Engineer: How does a nanobody grip a largely helical surface where methionines and tyrosines lie among acidic side chains? It has to cover the greasy parts without leaving polar groups short of partners. The target is a DUF2007 domain-containing protein from Candidatus Lloydbacteria.

Target sequence: MASRIKFFRHRDQMEETQRYLNMHGIKCFTRERSPSTVSTNEELFGFDLFILRDEDVDTAKEMLEYEFGGDWGERVA

Starting nanobody: QVQLQESGGGLVQPGGSLRLSCAASGSAVSSLIVGWYRQPPGKQREWVATILRSGTIRYADSVKGRFAISRDNAKNTVYLQMNDLKPEDTAVYYCNATELRRNSWGQGTQVTVSS

The two are predicted to dock like this:
Amino acid sequence: MASRIKFFRHRDQMEETQRYLNMHGIKCFTRERSPSTVSTNEELFGFDLFILRDEDVDTAKEMLEYEFGGDWGERVA
Amino acid sequence: QVQLQESGGGLVQPGGSLRLSCAASGSAVSSLIVGWYRQPPGKQREWVATILRSGTIRYADSVKGRFAISRDNAKNTVYLQMNDLKPEDTAVYYCNATELRRNSWGQGTQVTVSS
Repeated sequence: MASRIKFFRHRDQMEETQRYLNMHGIKCFTRERSPSTVSTNEELFGFDLFILRDEDVDTAKEMLEYEFGGDWGERVA
Repeated sequence: QVQLQESGGGLVQPGGSLRLSCAASGSAVSSLIVGWYRQPPGKQREWVATILRSGTIRYADSVKGRFAISRDNAKNTVYLQMNDLKPEDTAVYYCNATELRRNSWGQGTQVTVSS
């Protein structure tokens, strides 16, 4: 089951994060939020980052916190 | 500014063992995320194993149970113990260190598994 752990408004942040995780064997993917499902607020558009394997979620969070800090991208509730 | 030097590659028979070393300088290895990668002849580089700062270890499925990554902080070195080697393990092996989104690569060490 894939877990969503971050949201990015900018493609370059999303791509850097995905590349970093893949480089270390963390299988992940992103999904772009559709304009048709949101109220046209720019804050609602962007990319969700999903970790494919549940056993990788804590490791991925640790890596992102260390390498990028807690304010890199948006937290996901 | 982290510099990495791999060593320990060579020619080995199937079923044999080798230990690769990745010696780091410029930063303490305990502050790095260190990974091993390999590039088989004519193929893309693939991830093999990673050790996190915390000591958490991850392996690619193809090497689980045969390879073991470890870290020696006193020698500032990460090791890859490779056991039960197979012809498909033939590759140039690279180590990589990541520190605050900066990546450093070694120059690689050749491992050849042949009878």

Analyst: All structures and outcomes here are computed, not measured. Numbering is sequential along each chain, with no antibody scheme.

Engineer: What does L32Y/I33L in the binder's CDR1 do?

Analyst: It comes out ahead in the prediction, and both edits are kept. I33 lies against target E67, whereas L33 meets target H24 and M63, plausibly better company for a hydrocarbon. Position 32 has no lasting contact either way, while binder Y37 and R58 gain hydrogen bonds to target H24. Neither edit can be credited alone.

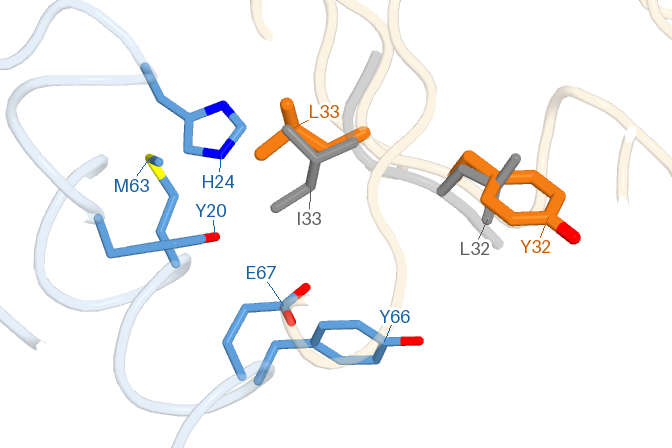
L32Y/I33L near target Y20, H24, M63, Y66 and E67, with old side chains gray, new ones orange and target residues blue. Each close-up shows one of several predicted models, with close polar atoms joined by dashes; only those that persist from model to model count as bonds in the text.

Engineer: And S54P in CDR2?

Analyst: Predicted affinity falls, so serine stays. S54 hydrogen-bonds to target E62, and the proline variant cannot be placed reliably. Proline removes the hydroxyl and restricts the backbone, and either could matter.

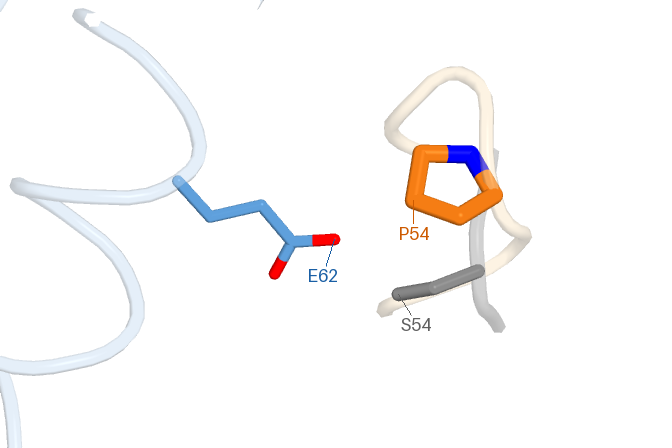
S54P beside target E62.

Engineer: What about R53S, next door?

Analyst: It underperforms in silico and is dropped. Binder R53 rests against target Y66, and with serine the binding mode is uncertain. Serine may be too short to supply a contact that helps in this design.

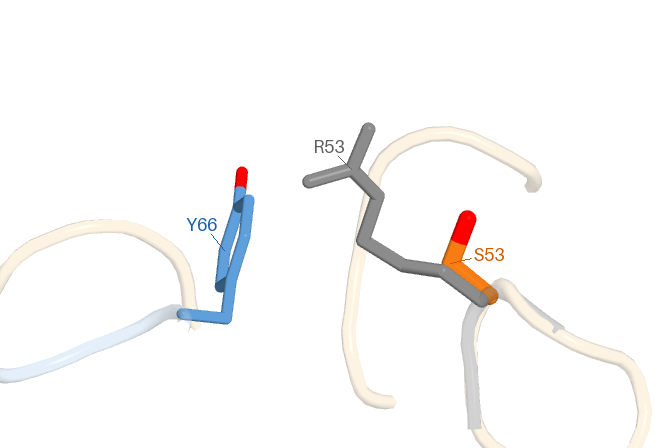
R53S near target Y66, with the variant laid onto the earlier design's pose.

Engineer: How does T98H in CDR3 fare?

Analyst: It is expected to be a stronger binder and becomes the best design so far. T98 leans on target H24. Histidine keeps that contact, reaches target Y20 and E67, and hydrogen-bonds to E67. A polar ring seems to suit a spot bordered by aromatics and an acid.

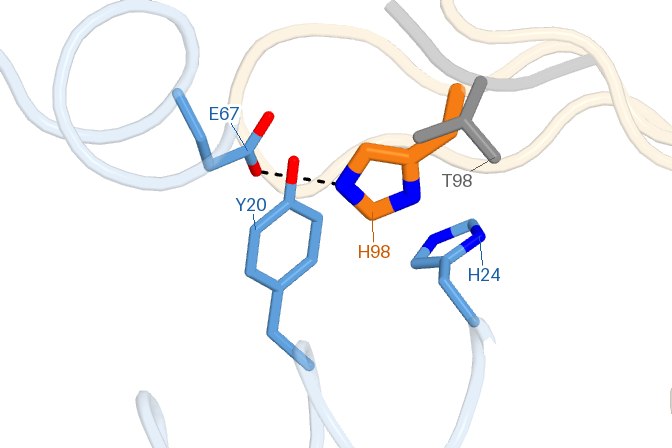
T98H among target Y20, H24 and E67.

Engineer: What happens with T50Y/T56K/N96V, across CDR2 and CDR3?

Analyst: Predicted affinity falls sharply, and none is kept. The original residues only graze the target: T50 at its H24, T56 at its T59 and E62, and N96 at its M23 and H24. The variant has no dependable placement. Tyrosine might crowd the interface, but the three effects cannot be separated.

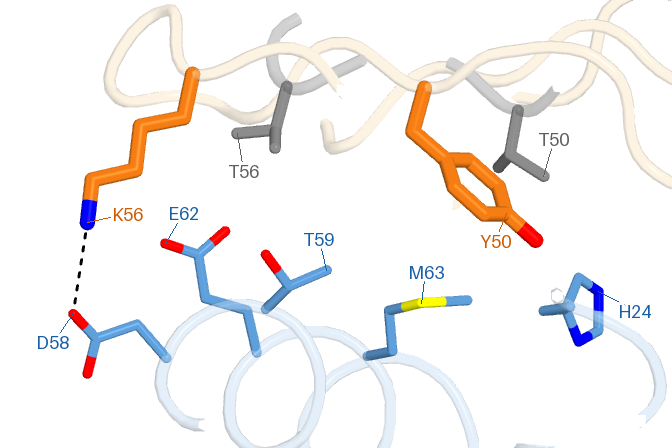
T50Y and T56K near target H24, D58, T59, E62 and M63.

Engineer: And H98Y/E99F in CDR3?

Analyst: The pair comes out behind in the prediction and is discarded. Y98 still meets target Y20 and E67, but loses the H24 contact and the hydrogen bond to E67. F99, like the glutamate it replaces, only skims the target. The lost histidine interactions are a plausible cause, though not an isolated one.

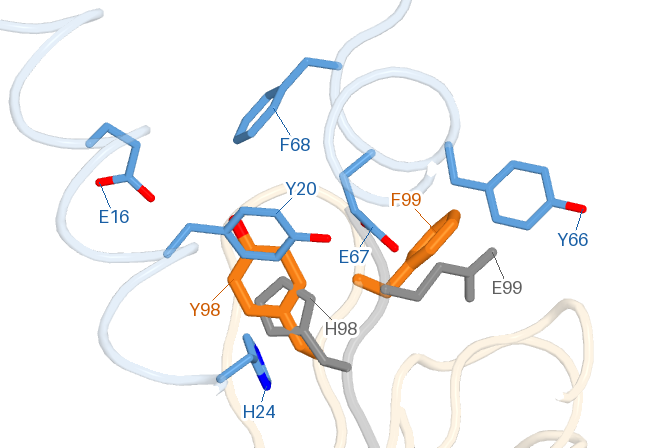
H98Y/E99F near target Y20, H24, Y66 and E67.

Engineer: What does L52W do in CDR2?

Analyst: This variant is expected to be a much weaker binder, so leucine stays. L52 nestles against target T59, E62 and M63, while tryptophan yields no convincing complex. The larger ring may not fit with the loops as they are.

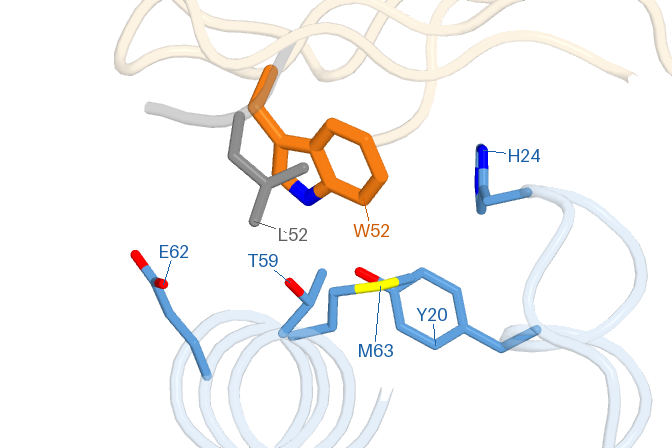
L52W near target H24, T59, E62 and M63.

Engineer: How about Y32V/R58L, in CDR1 and CDR2?

Analyst: It is predicted to destabilize the complex and is set aside. L58 retains contact with target I26 and T59, but loses arginine's salt bridge to target D56 and its hydrogen bonds to the target backbone at H24 and G25. V32 just brushes target Y66, and binder L33 loses target M63. The missing polar bonds probably contribute.

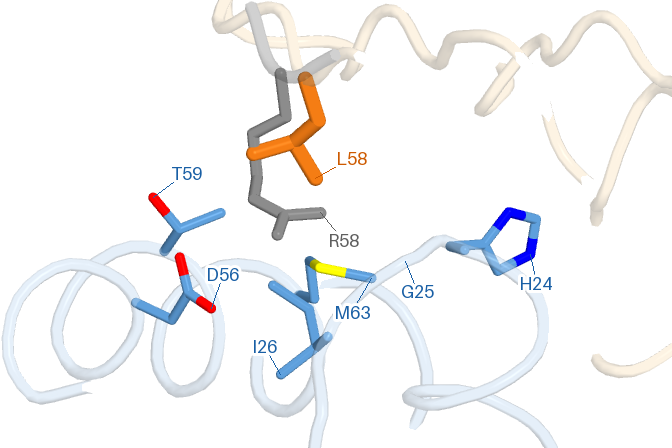
R58L near target H24, G25, I26, D56 and T59.

Engineer: And R58K/N96S, in CDR2 and CDR3?

Analyst: It underperforms badly in silico, and neither edit stays. No trustworthy arrangement emerges. Lysine keeps the charge but lacks arginine's broad array of hydrogen-bond donors, which may matter here. Binder N96 hardly meets the target, yet could support its own loop.

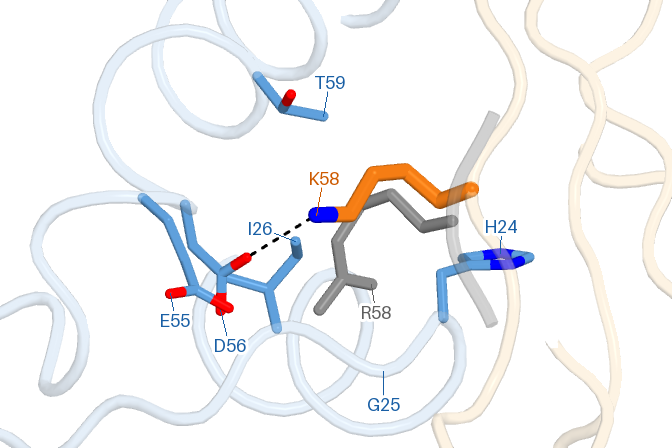
R58K near target H24, G25, E55 and D56.

Engineer: What about L100R in CDR3?

Analyst: Predicted affinity is about level, so the best design so far stands. Both residues bond to target E67 through their own backbone, which needs no particular side chain. Arginine adds a hydrogen bond to the backbone of target Y66, without evident benefit.

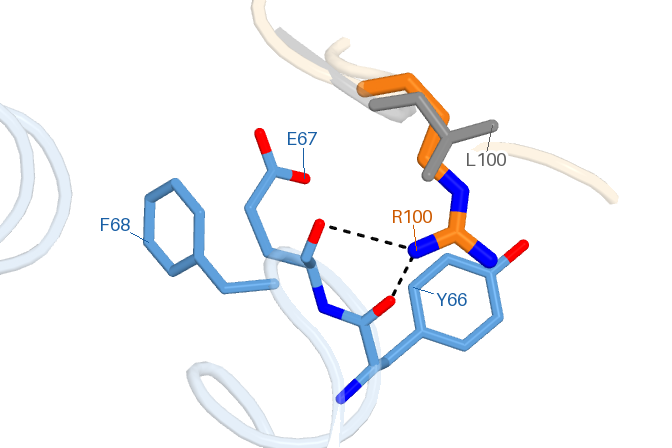
L100R beside target Y66, E67 and F68.

Engineer: What comes of V29S/L52W/L100R, spanning all three loops?

Analyst: It outperforms the best design so far in silico, and all three edits carry forward. W52 covers target I26, T59 and M63, and R100 lies along target E67. Binder Y32 now meets target M63 and Y66, and binder T50 bonds to the backbone of target H24. Meanwhile binder L33, R53 and S54 lose their hold on target M63, Y66 and E62, respectively.

Alone, L52W is far behind in the prediction and L100R is neutral, so context matters. Position 29 has no persistent contact before or after. Serine might let CDR1 shift to accommodate tryptophan, but the contacts do not establish that.

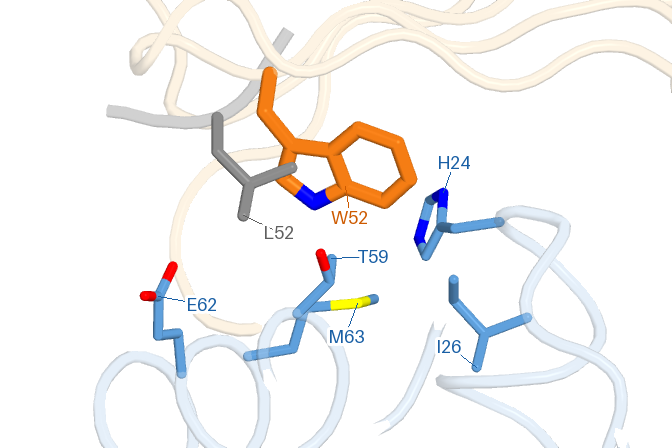
L52W among target H24, I26, T59, E62 and M63.

Engineer: And L33P in CDR1?

Analyst: Predicted affinity falls steeply, so L33 remains. Leucine sits against target H24, and the proline variant finds no reliable orientation. Proline could both remove that contact and distort the backbone beside binder Y32.

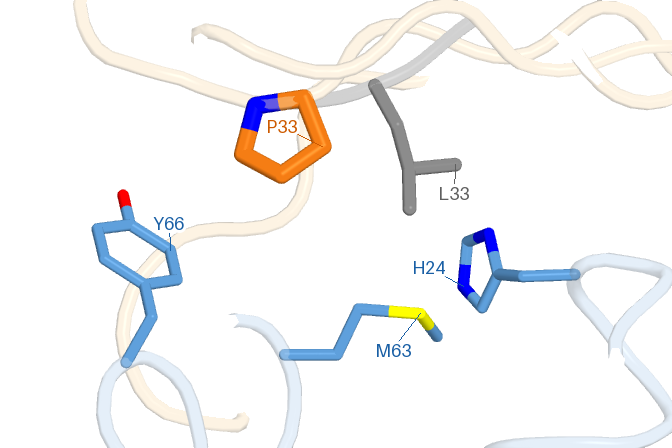
L33P near target H24, M63 and Y66.

Engineer: How does R101N/N103H in CDR3 do?

Analyst: It comes out far behind in the prediction and is dropped. N101 keeps a backbone hydrogen bond to target E67, but gives up arginine's salt bridge to target E16 and its contact with target F68. H103 presses on target M23, which asparagine only grazes, and binder E99 loses its packing against target Y66. Either edit could be responsible.

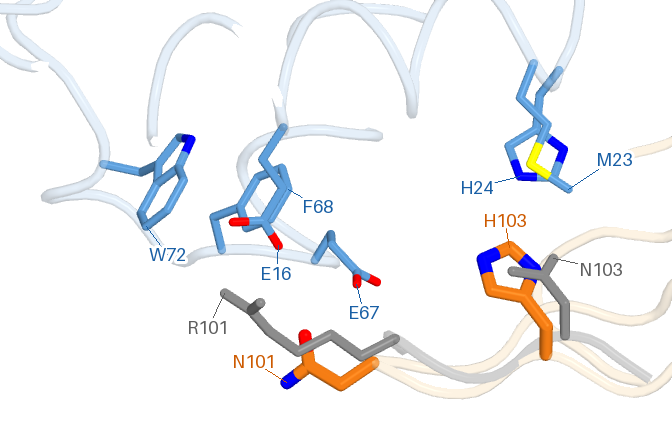
R101N/N103H near target E16, M23, H24, E67 and F68.

Engineer: What about S31I/R101G, in CDR1 and CDR3?

Analyst: This pair is predicted to stabilize the complex, and both are kept. Glycine also gives up target E16 and F68 while retaining the backbone bond to E67, so losing the salt bridge is unlikely to explain the previous variant by itself. Binder R100 takes over from E99 in engaging target Y66, and binder N103 settles against target M23. Glycine's flexibility may allow this, although position 31 could contribute despite having no stable contact.

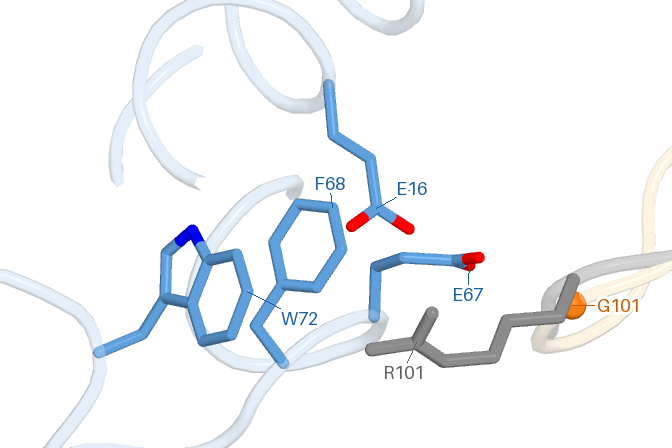
R101G near target E16, E67, F68 and W72.

Engineer: And Y32V/E99Q, in the same two loops?

Analyst: A much weaker binder is expected, so neither is adopted. In the best design so far, Y32 hydrogen-bonds to target E62 and lies against target M63 and Y66, while binder E99 is peripheral. The variant's placement is unresolved, but valine has neither the ring nor the hydroxyl for that job.

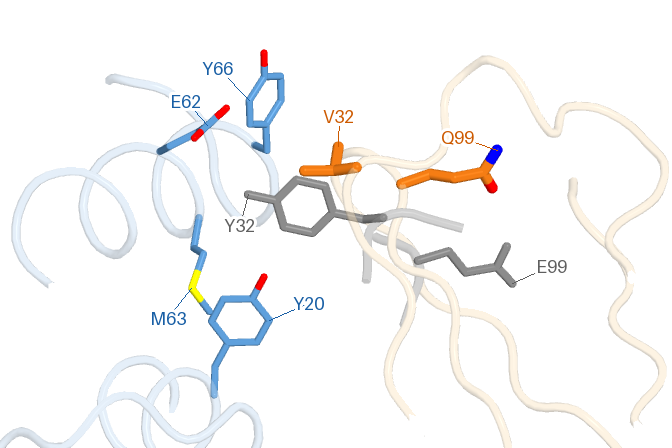
Y32V/E99Q near target Y20, E62, M63 and Y66.

Engineer: What does Y32V/S54N give, in CDR1 and CDR2?

Analyst: It underperforms heavily in silico and is discarded. Again there is no credible complex. Binder S54 now only brushes target E62, so suspicion falls on the shared Y32V edit, though neither variant isolates it.

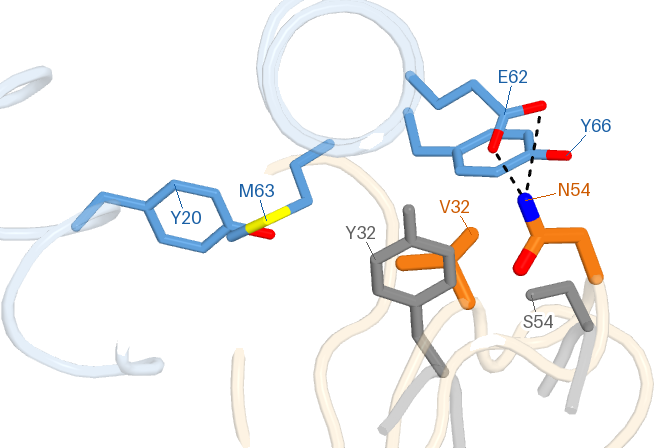
Y32V/S54N near target Y20, E62, M63 and Y66.

Engineer: How about R53T/E99Q, in CDR2 and CDR3?

Analyst: The prediction is essentially unchanged, and the edits are not retained. Binder R53 by now scarcely reaches target Y66, and T53 makes no lasting contact, which may explain why shortening it is tolerated here, unlike with R53S. Q99 skims target Y66 and E67 just as E99 does, adding to the case against Y32V.

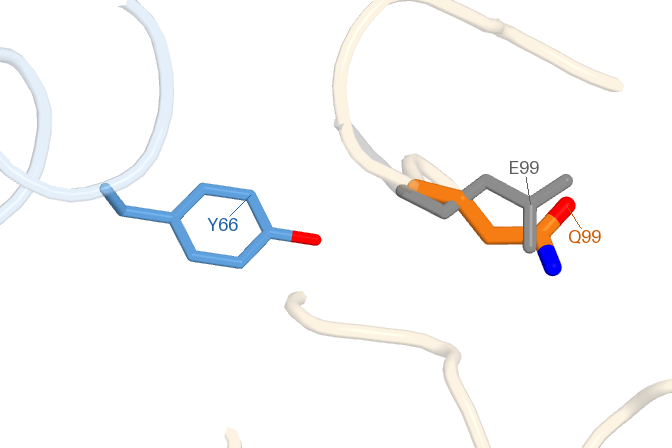
E99Q beside target Y66.

Engineer: Which design is best overall?

Analyst: The one carrying V29S/S31I/L32Y/I33L/L52W/T98H/L100R/R101G. It comes out far ahead of the start in the prediction, with a confidently modelled interface.

Final sequence: QVQLQESGGGLVQPGGSLRLSCAASGSASSIYLVGWYRQPPGKQREWVATIWRSGTIRYADSVKGRFAISRDNAKNTVYLQMNDLKPEDTAVYYCNAHERGRNSWGQGTQVTVSS

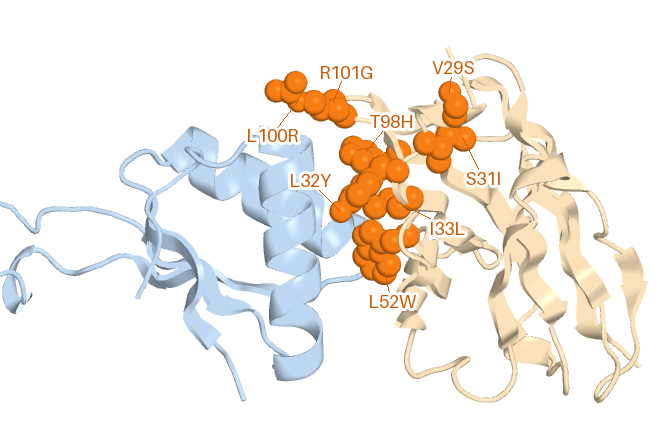
The whole final complex, with the target pale blue, the binder pale orange and side chains that differ from the start as orange spheres.

Engineer: So what does this target want from a binder?

Analyst: The predictions favor rings over its nonpolar patches, with hydrogen-bond donors for the neighboring acids. Binder Y32 covers target M63 and Y66 while bonding to E62, and binder H98 covers target Y20 and H24 while bonding to E67. Binder W52 spans target I26, T59 and M63, but is favored only alongside its companion edits.

They also favor arginine at binder position 58, facing target D56, and leucine at 33, against target H24. The binder's framework residues Y37, W47 and W105 hold the target's M23 to G25 stretch, and its backbone at 100 and 101 bonds to target Y66 and E67, with no need for a salt bridge to E16.

The predictions argue against proline at binder positions 33 and 54, and against variants that replace Y32, R58 or H98, although those replacements all come paired with other edits. Bulk is best judged together with the surrounding loops, since the same side chain can lower predicted affinity in one setting and belong to an improvement in another.